The target is a VCBS repeat-containing protein from an unclassified Streptomyces, and the binder is an 88-residue minibinder. The site poses a mixed chemical problem. W147, M150, I143, L127 and I109 of the target offer greasy surface, while E142, D110, N111, H145 and S107 bring charge and polarity close beside it. A binder has to cover the first group without leaving the second poorly matched. The starting design does this with a strand (strand 2), which runs backbone to backbone with the target around I143 and H145, and a long helix (helix 1), which lies across the rest.

Structures and outcomes alike are computed: each verdict comes from a modelled complex and the scoring of its interface, not from a measurement. Each variant is compared with the incumbent, the best design so far, and replaces it only if it is predicted to do better.

Target sequence: MNITGGSRTGHDFTGDGVDDVAGVNADGLLRIYRNNAGSLSGDDVGPGWTAMDKVAAGDFTGDGKADIVAANNTTGDLNLYTSNGSGISSTTKIGSNWGGITKLTLSDIDNDGKDDVVAINGSTGDLLQYTSTGTSLKSGVEIGHGWSTMQHLI

Starting binder sequence: DEVIPLGGGVEIRIPKEPGPLAVIRAANVFIRYLESMARVRVSPEERRLAAERAEELVRRLRERLPRKRAERLARRIDRKYRRFLRSQ

A model of the two together, with the target as the first chain:
């Protein structure tokens, strides 16, 4: 089993109070590995997930279950993938023109109980916050500059 | 906007007359910076600025937020800053 990614802090995709593992393998397949008494079992989410630094997990909707946000390099779309506890229950485009983003993460930057999108534009060096509405993003706010040199955004 | 330098050309941006939300955001950005930089060795300048910005952001939180909220976030900054120092 090849696992090329995963959450360092763990995320509870199922809402069962135990953190699960998500990863994108070398073939671009995203899988959620449920933690069942220390044993991991994998459920396929789907193919097309080729860049881990453009995929983030966190509670975007504020419902207590981890969601996934990902930027597609070819289309420039930013997509939200919500979990129903056993797999992705909906897929929604929440942004466009994300081709310049080199790093993104989900974090509750404004302490409102929903994780926001925090992103680095690699061309400008801007650090941008996009507040979650639970179903979409508010307009971006520049909250930093010079961040293109950061190798990791946790 | 006001610039809060972190060293190495990295900076946080905050409005010149920040409301409570803007100070919360700056504090959380700084925490993410400390978490990220705990993974690498920083320059003496970056280490000095981290200390100064931790104190500055705690002061700003106390000026703009109710005491309980300010202290909760201030304690989080202190914990992340101490972990950052241990990593160096």
């Amino acid at each position: 089993m090849n696992i090329t990614g995963g959450s360092r802090t763990g995320h509870d995709f199922t809402g069962d109070g135990v953190d699960d593992v998500a990863g994108v393998n070398a073939d671009g397949l995203l899988r959620i590995y449920r933690n069942n008494a220390g044993s991991l079992s994998g459920d396929d989410v789907g193919p097309g997930w080729t860049a881990m630094d453009k995929v983030a997990a966190g509670d975007f909707t504020g419902d207590g279950k981890a969601d996934i946000v990902a930027a597609n390099n070819t289309t420039g779309d930013l997509n939200l993938y919500t979990s129903n506890g056993s797999g992705i229950s909906s897929t929604t485009k929440i942004g466009s023109n994300w081709g310049g983003i080199t790093k993104l993460t989900l974090s509750d930057i404004d302490n409102d109980g929903k994780d926001d999108v925090v992103a680095i534009n690699g061309s400008t060096g801007d650090l941008l916050q996009y507040t979650s509405t639970g179903t979409s993003l508010k307009s971006g706010v520049e909250i930093g500059h010079g961040w293109s040199t950061m190798q990791h955004l946790i | 906007d006001e610039v809060i330098p972190l060293g190495g050309g990295v900076e946080i941006r905050i409005p010149k007359e920040p409301g409570p939300l803007a100070v919360i955001r700056a504090a959380n950005v700084f925490i993410r910076y400390l978490e990220s930089m705990a993974r690498v060795r920083v320059s003496p300048e970056e280490r000095r600025l981290a200390a100064e910005r931790a104190e500055e952001l705690v002061r700003r939180l106390r000026e703009r937020l109710p005491r309980k909220r300010a202290e909760r976030l201030a304690r989080r900054i202190d914990r992340k800053y101490r972990r950052f120092l241990r990593s160096q």

### Variant 1: V10->E, I24->V, R53->L

Q: On the binder, V10 in strand 2 rests against target W147, I24 in helix 1 touches D110 and N111, and R53 in helix 2 has no steady target contact. What happens when V10->E, I24->V and R53->L are made together?

A: The variant is predicted to strongly destabilize the complex, so the starting design remains the incumbent. The model gives no reliable pose, so no new contacts can be read. A likely contributor is E10, which would put a charge where an apolar side chain met W147, but the three edits are not separated.

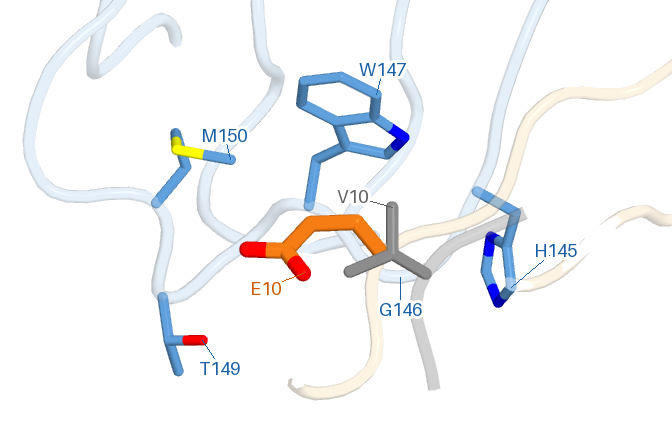
Close-up of V10->E, old side chain gray and new one orange, with target residues H145, G146, W147, T149 and M150 in blue. Each close-up shows one of several predicted models, with close polar atoms joined by dashes; the description keeps to bonds found in a majority of the models.

### Variant 2: E11->Y

Q: Binder E11, in strand 2, pairs backbone to backbone with target H145, touches that residue, and makes a second backbone hydrogen bond to W147. What does E11->Y do?

A: It is predicted to destabilize the complex, and the incumbent stays. Y11 keeps every one of those contacts. The only listed loss is nearby, where binder R13 no longer touches G144. The contacts do not really explain the result.

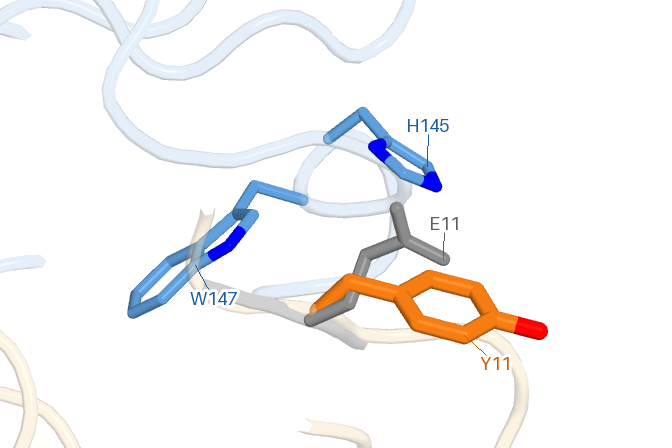
Close-up of E11->Y with target residues H145 and W147.

### Variant 3: V10->L

Q: V10 sits against target W147. Does a larger apolar side chain, V10->L, serve better there?

A: No: this edit, too, is predicted to destabilize the complex, and V10 is kept. L10 still meets W147, so the contact survives on paper. Perhaps the extra bulk fits less comfortably, though the contact list does not show it.

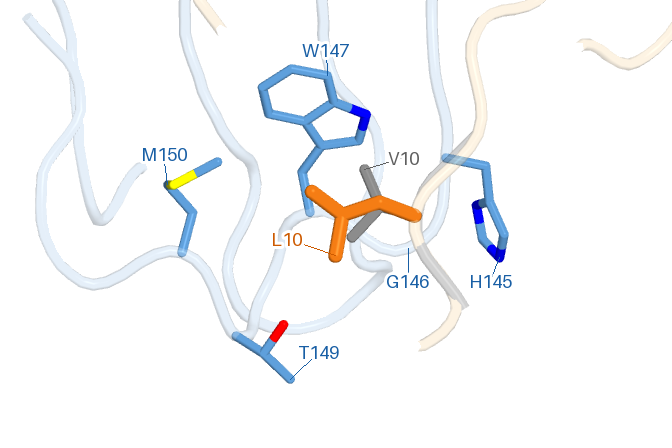
Close-up of V10->L with target residues H145, G146, W147, T149 and M150.

### Variant 4: L6->F

Q: Binder L6, in strand 1, only grazes target W147. What if L6->F offers an aromatic ring instead?

A: The complex is predicted to be destabilized, and the incumbent is unchanged. F6 does settle against W147, while V10 gains M150 and R25 gains I143. In exchange, R13 loses G144, L21 loses D110 and V29 loses L127. The larger ring may shift the binder enough to cost more than it brings.

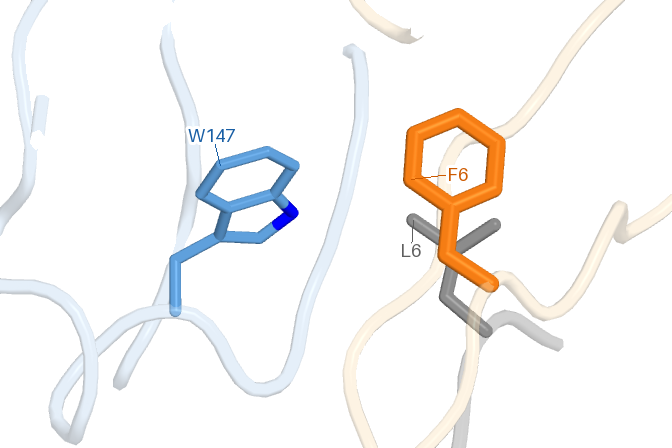
Close-up of L6->F with target residue W147.

### Variant 5: E11->R, R25->Y, M37->Q

Q: E11 holds its backbone bonds to target H145 and W147. In helix 1, R25 lies against I109, D110 and Q129, and M37 against M150. What follows from E11->R, R25->Y and M37->Q?

A: A strongly destabilized complex is predicted, and none of the edits is carried forward. Without a dependable pose, the new contacts are unknown. M37->Q would replace an apolar partner of M150 with a polar one, which may contribute, but the blame cannot be divided.

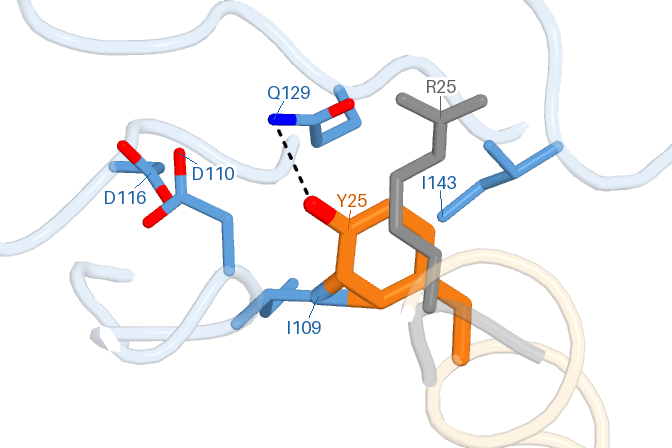
Close-up of R25->Y with target residues I109, D110, D116, Q129 and I143.

### Variant 6: R13->E

Q: Binder R13, in strand 2, forms a salt bridge with target E142, pairs by backbone with I143, and touches I143 and G144. What does reversing its charge, R13->E, do?

A: The variant is predicted to stabilize the complex, and becomes the incumbent. E13 now has a like charge close to E142, which should be unfavorable. Yet it keeps the backbone pairing, touches I143 and H145, and gains a hydrogen bond to H145, while V40 reaches Q151. The new bond to H145 may offset the repulsion.

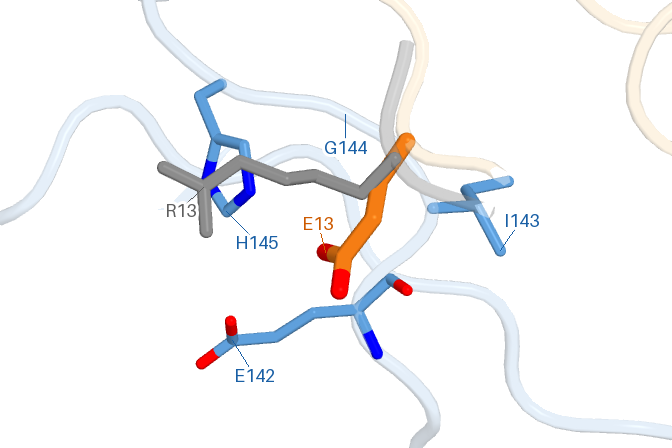
Close-up of R13->E with target residues E142, I143, G144 and H145.

### Variant 7: V29->F, M37->W, V40->L

Q: In the incumbent, V29 of helix 1 touches target I143 and W147, M37 touches M150, and V40, in the loop after the helix, touches Q151. What if all three grow, through V29->F, M37->W and V40->L?

A: This variant is predicted to strongly destabilize the complex, leaving the incumbent in place. No trustworthy pose emerges. All three edits add bulk to side chains already in contact, so crowding is a plausible cause, but which one matters is unresolved.

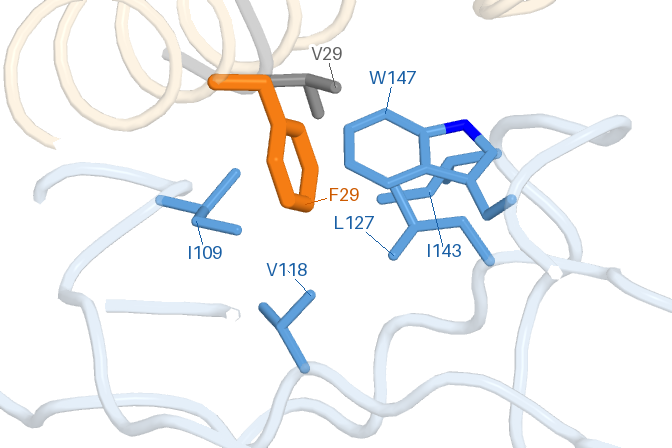
Close-up of V29->F with target residues I109, V118, L127, I143 and W147.

### Variant 8: E13->K, L21->A, R76->N

Q: E13 bonds to target H145 but sits near like-charged E142. L21, in helix 1, touches D110, and R76, in helix 3, has no steady target contact. What do E13->K, L21->A and R76->N do together?

A: The predicted stability of the complex is essentially unchanged, so the incumbent stays. K13 forms a salt bridge with E142 and keeps the backbone pairing with I143, but gives up H145. A21 loses its steady contact, and N76 still has none. Elsewhere, R25 gains I143, R32 loses S107, V40 loses Q151, and the hydrogen bond from S36 moves from the backbone of I154 to that of H152. Gains and losses may simply balance.

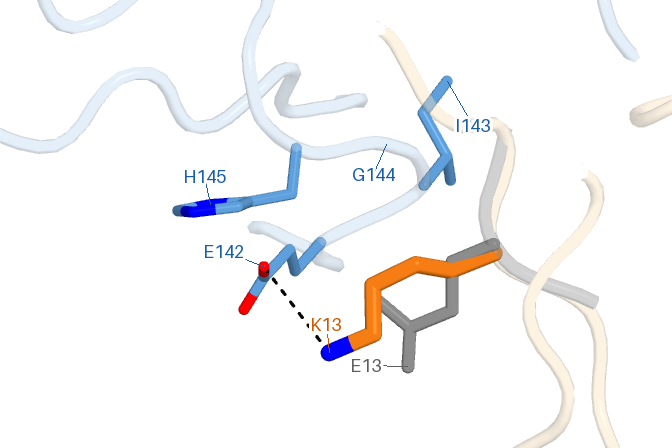
Close-up of E13->K with target residues E142, I143, G144 and H145.

### Variant 9: E13->R, R25->V, R39->L

Q: E13 is still near target E142. R25 now touches I109, and R39, also in helix 1, lies against H152 and I154. What happens with E13->R, which restores the starting residue, alongside R25->V and R39->L?

A: The complex is predicted to be stabilized, and all three edits enter the incumbent. R13 regains its salt bridge with E142. V25 touches I109, D110 and I143, L39 keeps H152 and I154, and V29 gains I109. Apolar V25 may suit I109 and I143 better than a charged side chain, but the credit belongs to the trio.

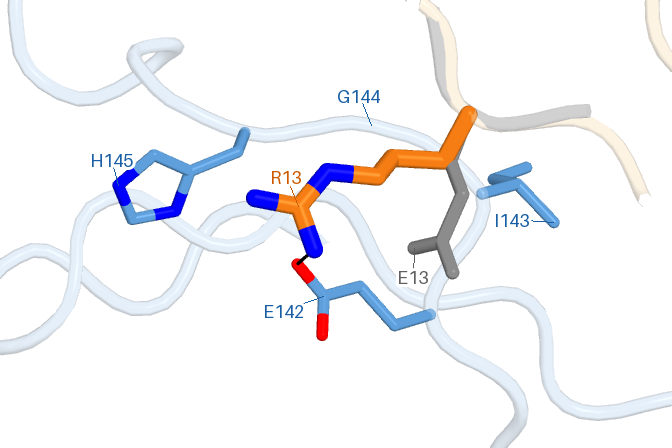
Close-up of E13->R with target residues E142, I143, G144 and H145.

### Variant 10: G8->A, Y33->Q, L39->F

Q: Loop residue G8 just reaches target T149, Y33 in helix 1 covers W147 and M150, and L39 touches H152 and I154. What do G8->A, Y33->Q and L39->F do?

A: They are predicted to strongly destabilize the complex, and the incumbent holds. The pose is too uncertain to list contacts. Losing the aromatic ring of Y33 beside W147 and M150 could well matter, though no variant tests it alone.

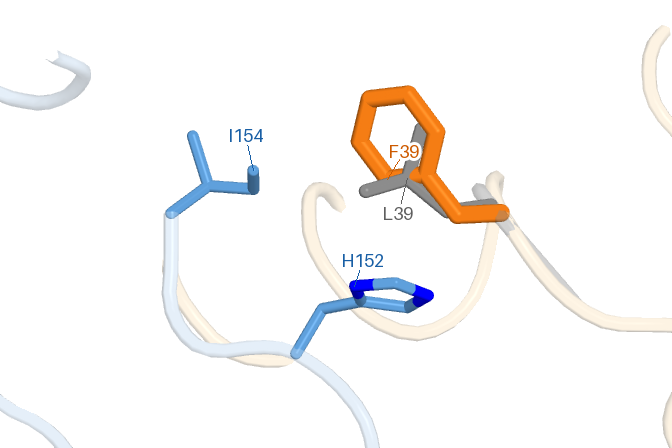
Close-up of L39->F, the variant laid onto the earlier design's pose, with target residues H152 and I154.

### Variant 11: I24->V, R32->Y, L39->N

Q: I24 touches target D110 and N111, R32 in helix 1 hydrogen-bonds to S107, and L39 touches H152 and I154. What is the effect of I24->V, R32->Y and L39->N?

A: The variant is predicted to destabilize the complex, so it is set aside. V24 keeps both contacts. Y32 turns to L153 and I154, giving up S107, and N39 has no steady contact. R13 gains H145, but S36 loses its bond to the I154 backbone and V40 loses Q151. The lost polar contact at S107 may be part of the cost.

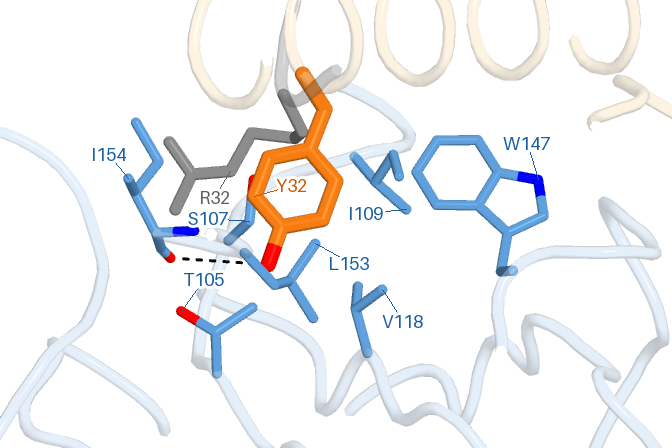
Close-up of R32->Y with target residues T105, S107, I109, V118, W147, L153 and I154.

### Variant 12: R32->N

Q: R32 hydrogen-bonds to target S107. Can a shorter polar side chain, R32->N, stand in for it?

A: A strongly destabilized complex is predicted, and R32 stays. N32 loses S107 and only brushes I154, and V40 loses Q151. Asparagine is probably too short to replace arginine here.

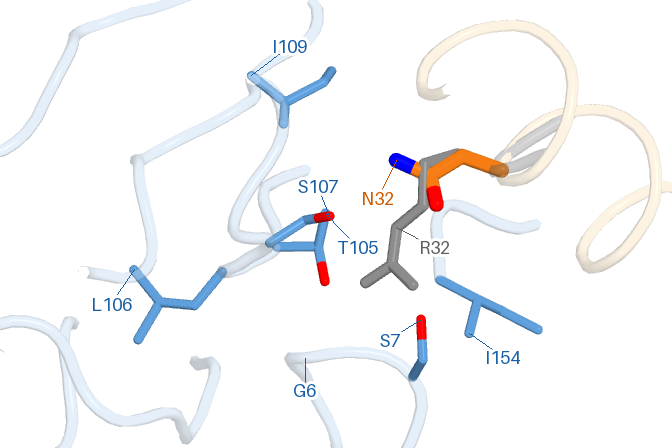
Close-up of R32->N with target residues G6, S7, T105, L106, S107, I109 and I154.

### Variant 13: L6->M, L21->T, L39->G

Q: L6 grazes target W147, L21 touches D110, and L39 touches H152 and I154. What if L6->M, L21->T and L39->G trim these contacts?

A: Little changes: predicted stability is about the same, and the incumbent is retained. M6 and G39 have no steady contact, and T21 only skims D110. E35 loses I154, S36 its backbone bond there, and V40 Q151, while V25 gains Q129 and R32 gains I154. Those gains may compensate.

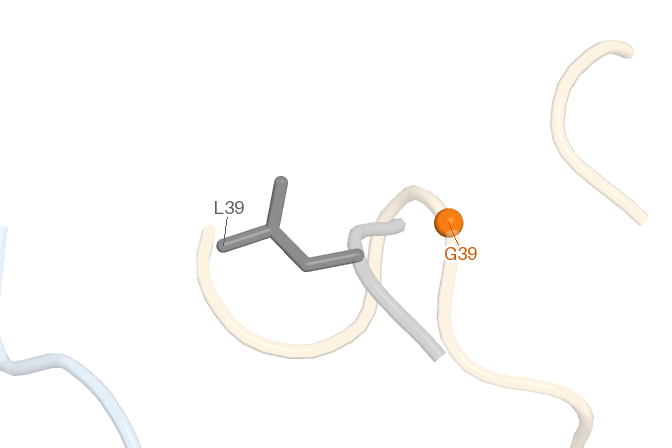
Close-up of L39->G, the old binder laid onto the new pose, with no target residue close enough to be drawn.

### Variant 14: I24->Q, V25->E, S36->M

Q: I24 touches target D110 and N111, V25 touches I109, D110 and I143, and the S36 side chain hydrogen-bonds to the backbone of I154. What do I24->Q, V25->E and S36->M do?

A: This combination is predicted to strongly destabilize the complex, and the incumbent survives. No pose can be trusted. E25 would bring a negative charge near D110, a likely but unisolated problem.

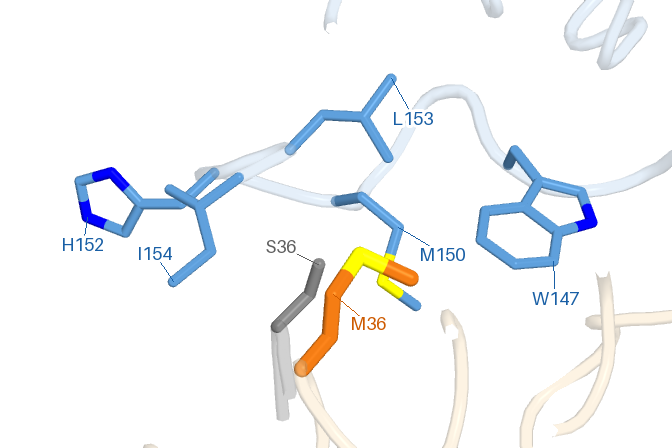
Close-up of S36->M with target residues W147, M150, H152, L153 and I154.

### Variant 15: V3->T, V10->A, E35->D

Q: V3, in strand 1, has no steady target contact, V10 rests against W147, and E35 in helix 1 touches I154. What happens with V3->T, V10->A and E35->D?

A: The complex is predicted to be stabilized, and the three edits join the incumbent. A10 still touches W147 and D35 still touches I154, while T3 remains without a steady contact. R32 gains I154, and E11 loses its side-chain contact with H145. A smaller residue may fit better beside W147, but the edits are not separated.

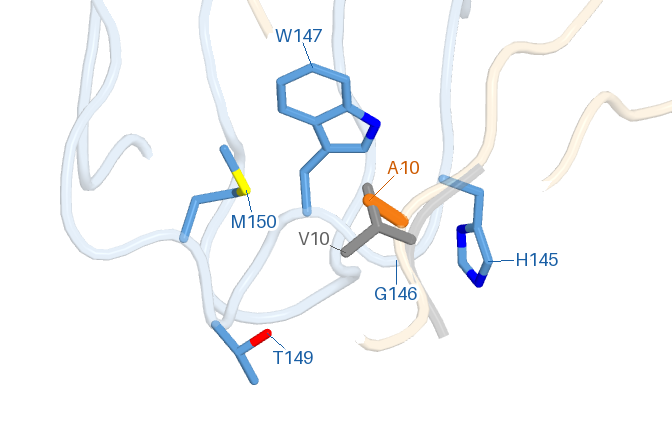
Close-up of V10->A with target residues H145, G146, W147, T149 and M150.

### The overall best

The last variant is the overall best, predicted to be far more stable in complex than the starting design. It differs from the start by V3->T, V10->A, R25->V, E35->D and R39->L; position 13 is arginine again.

Final binder sequence: DETIPLGGGAEIRIPKEPGPLAVIVAANVFIRYLDSMALVRVSPEERRLAAERAEELVRRLRERLPRKRAERLARRIDRKYRRFLRSQ

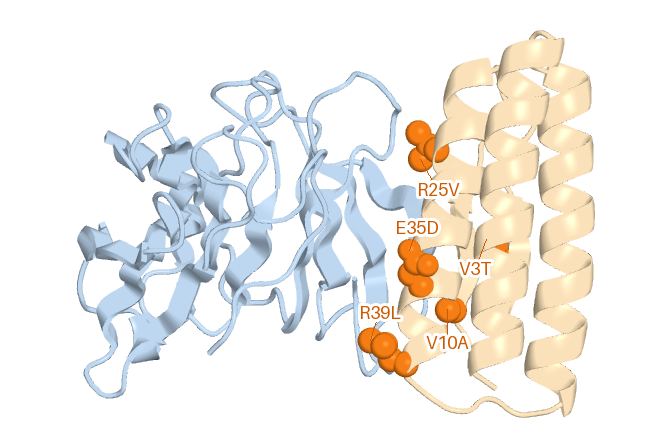
The whole final complex, target pale blue and binder pale orange, with the side chains that differ from the start as orange spheres.

### What this target wants from a binder

The predictions favor a strand paired by backbone with I143 and H145, and a helix whose apolar face covers I109, I143, W147 and M150. Beside W147, position 10 appears to want a small apolar side chain: leucine does worse alone, glutamate fails in company, and alanine appears in the best design. Position 25 looks best as valine, though only combinations support this.

R32 is the clearest polar requirement. Asparagine alone is strongly unfavorable, and tyrosine does worse within a trio. At position 13, charge alone settles little: glutamate beats arginine in the starting design, lysine roughly matches glutamate in company, and arginine returns in a better trio. Position 11 is best left as glutamate, although the contacts do not say why.

Y33, V29 and M37 are sensible to keep, since every variant changing them fares far worse, always alongside other edits. Position 39 seems more tolerant: leucine is in the best design, yet glycine costs little in its trio. What the predictions advise against is added bulk at positions 6 and 10 and, less certainly, new charge or polarity on the apolar face.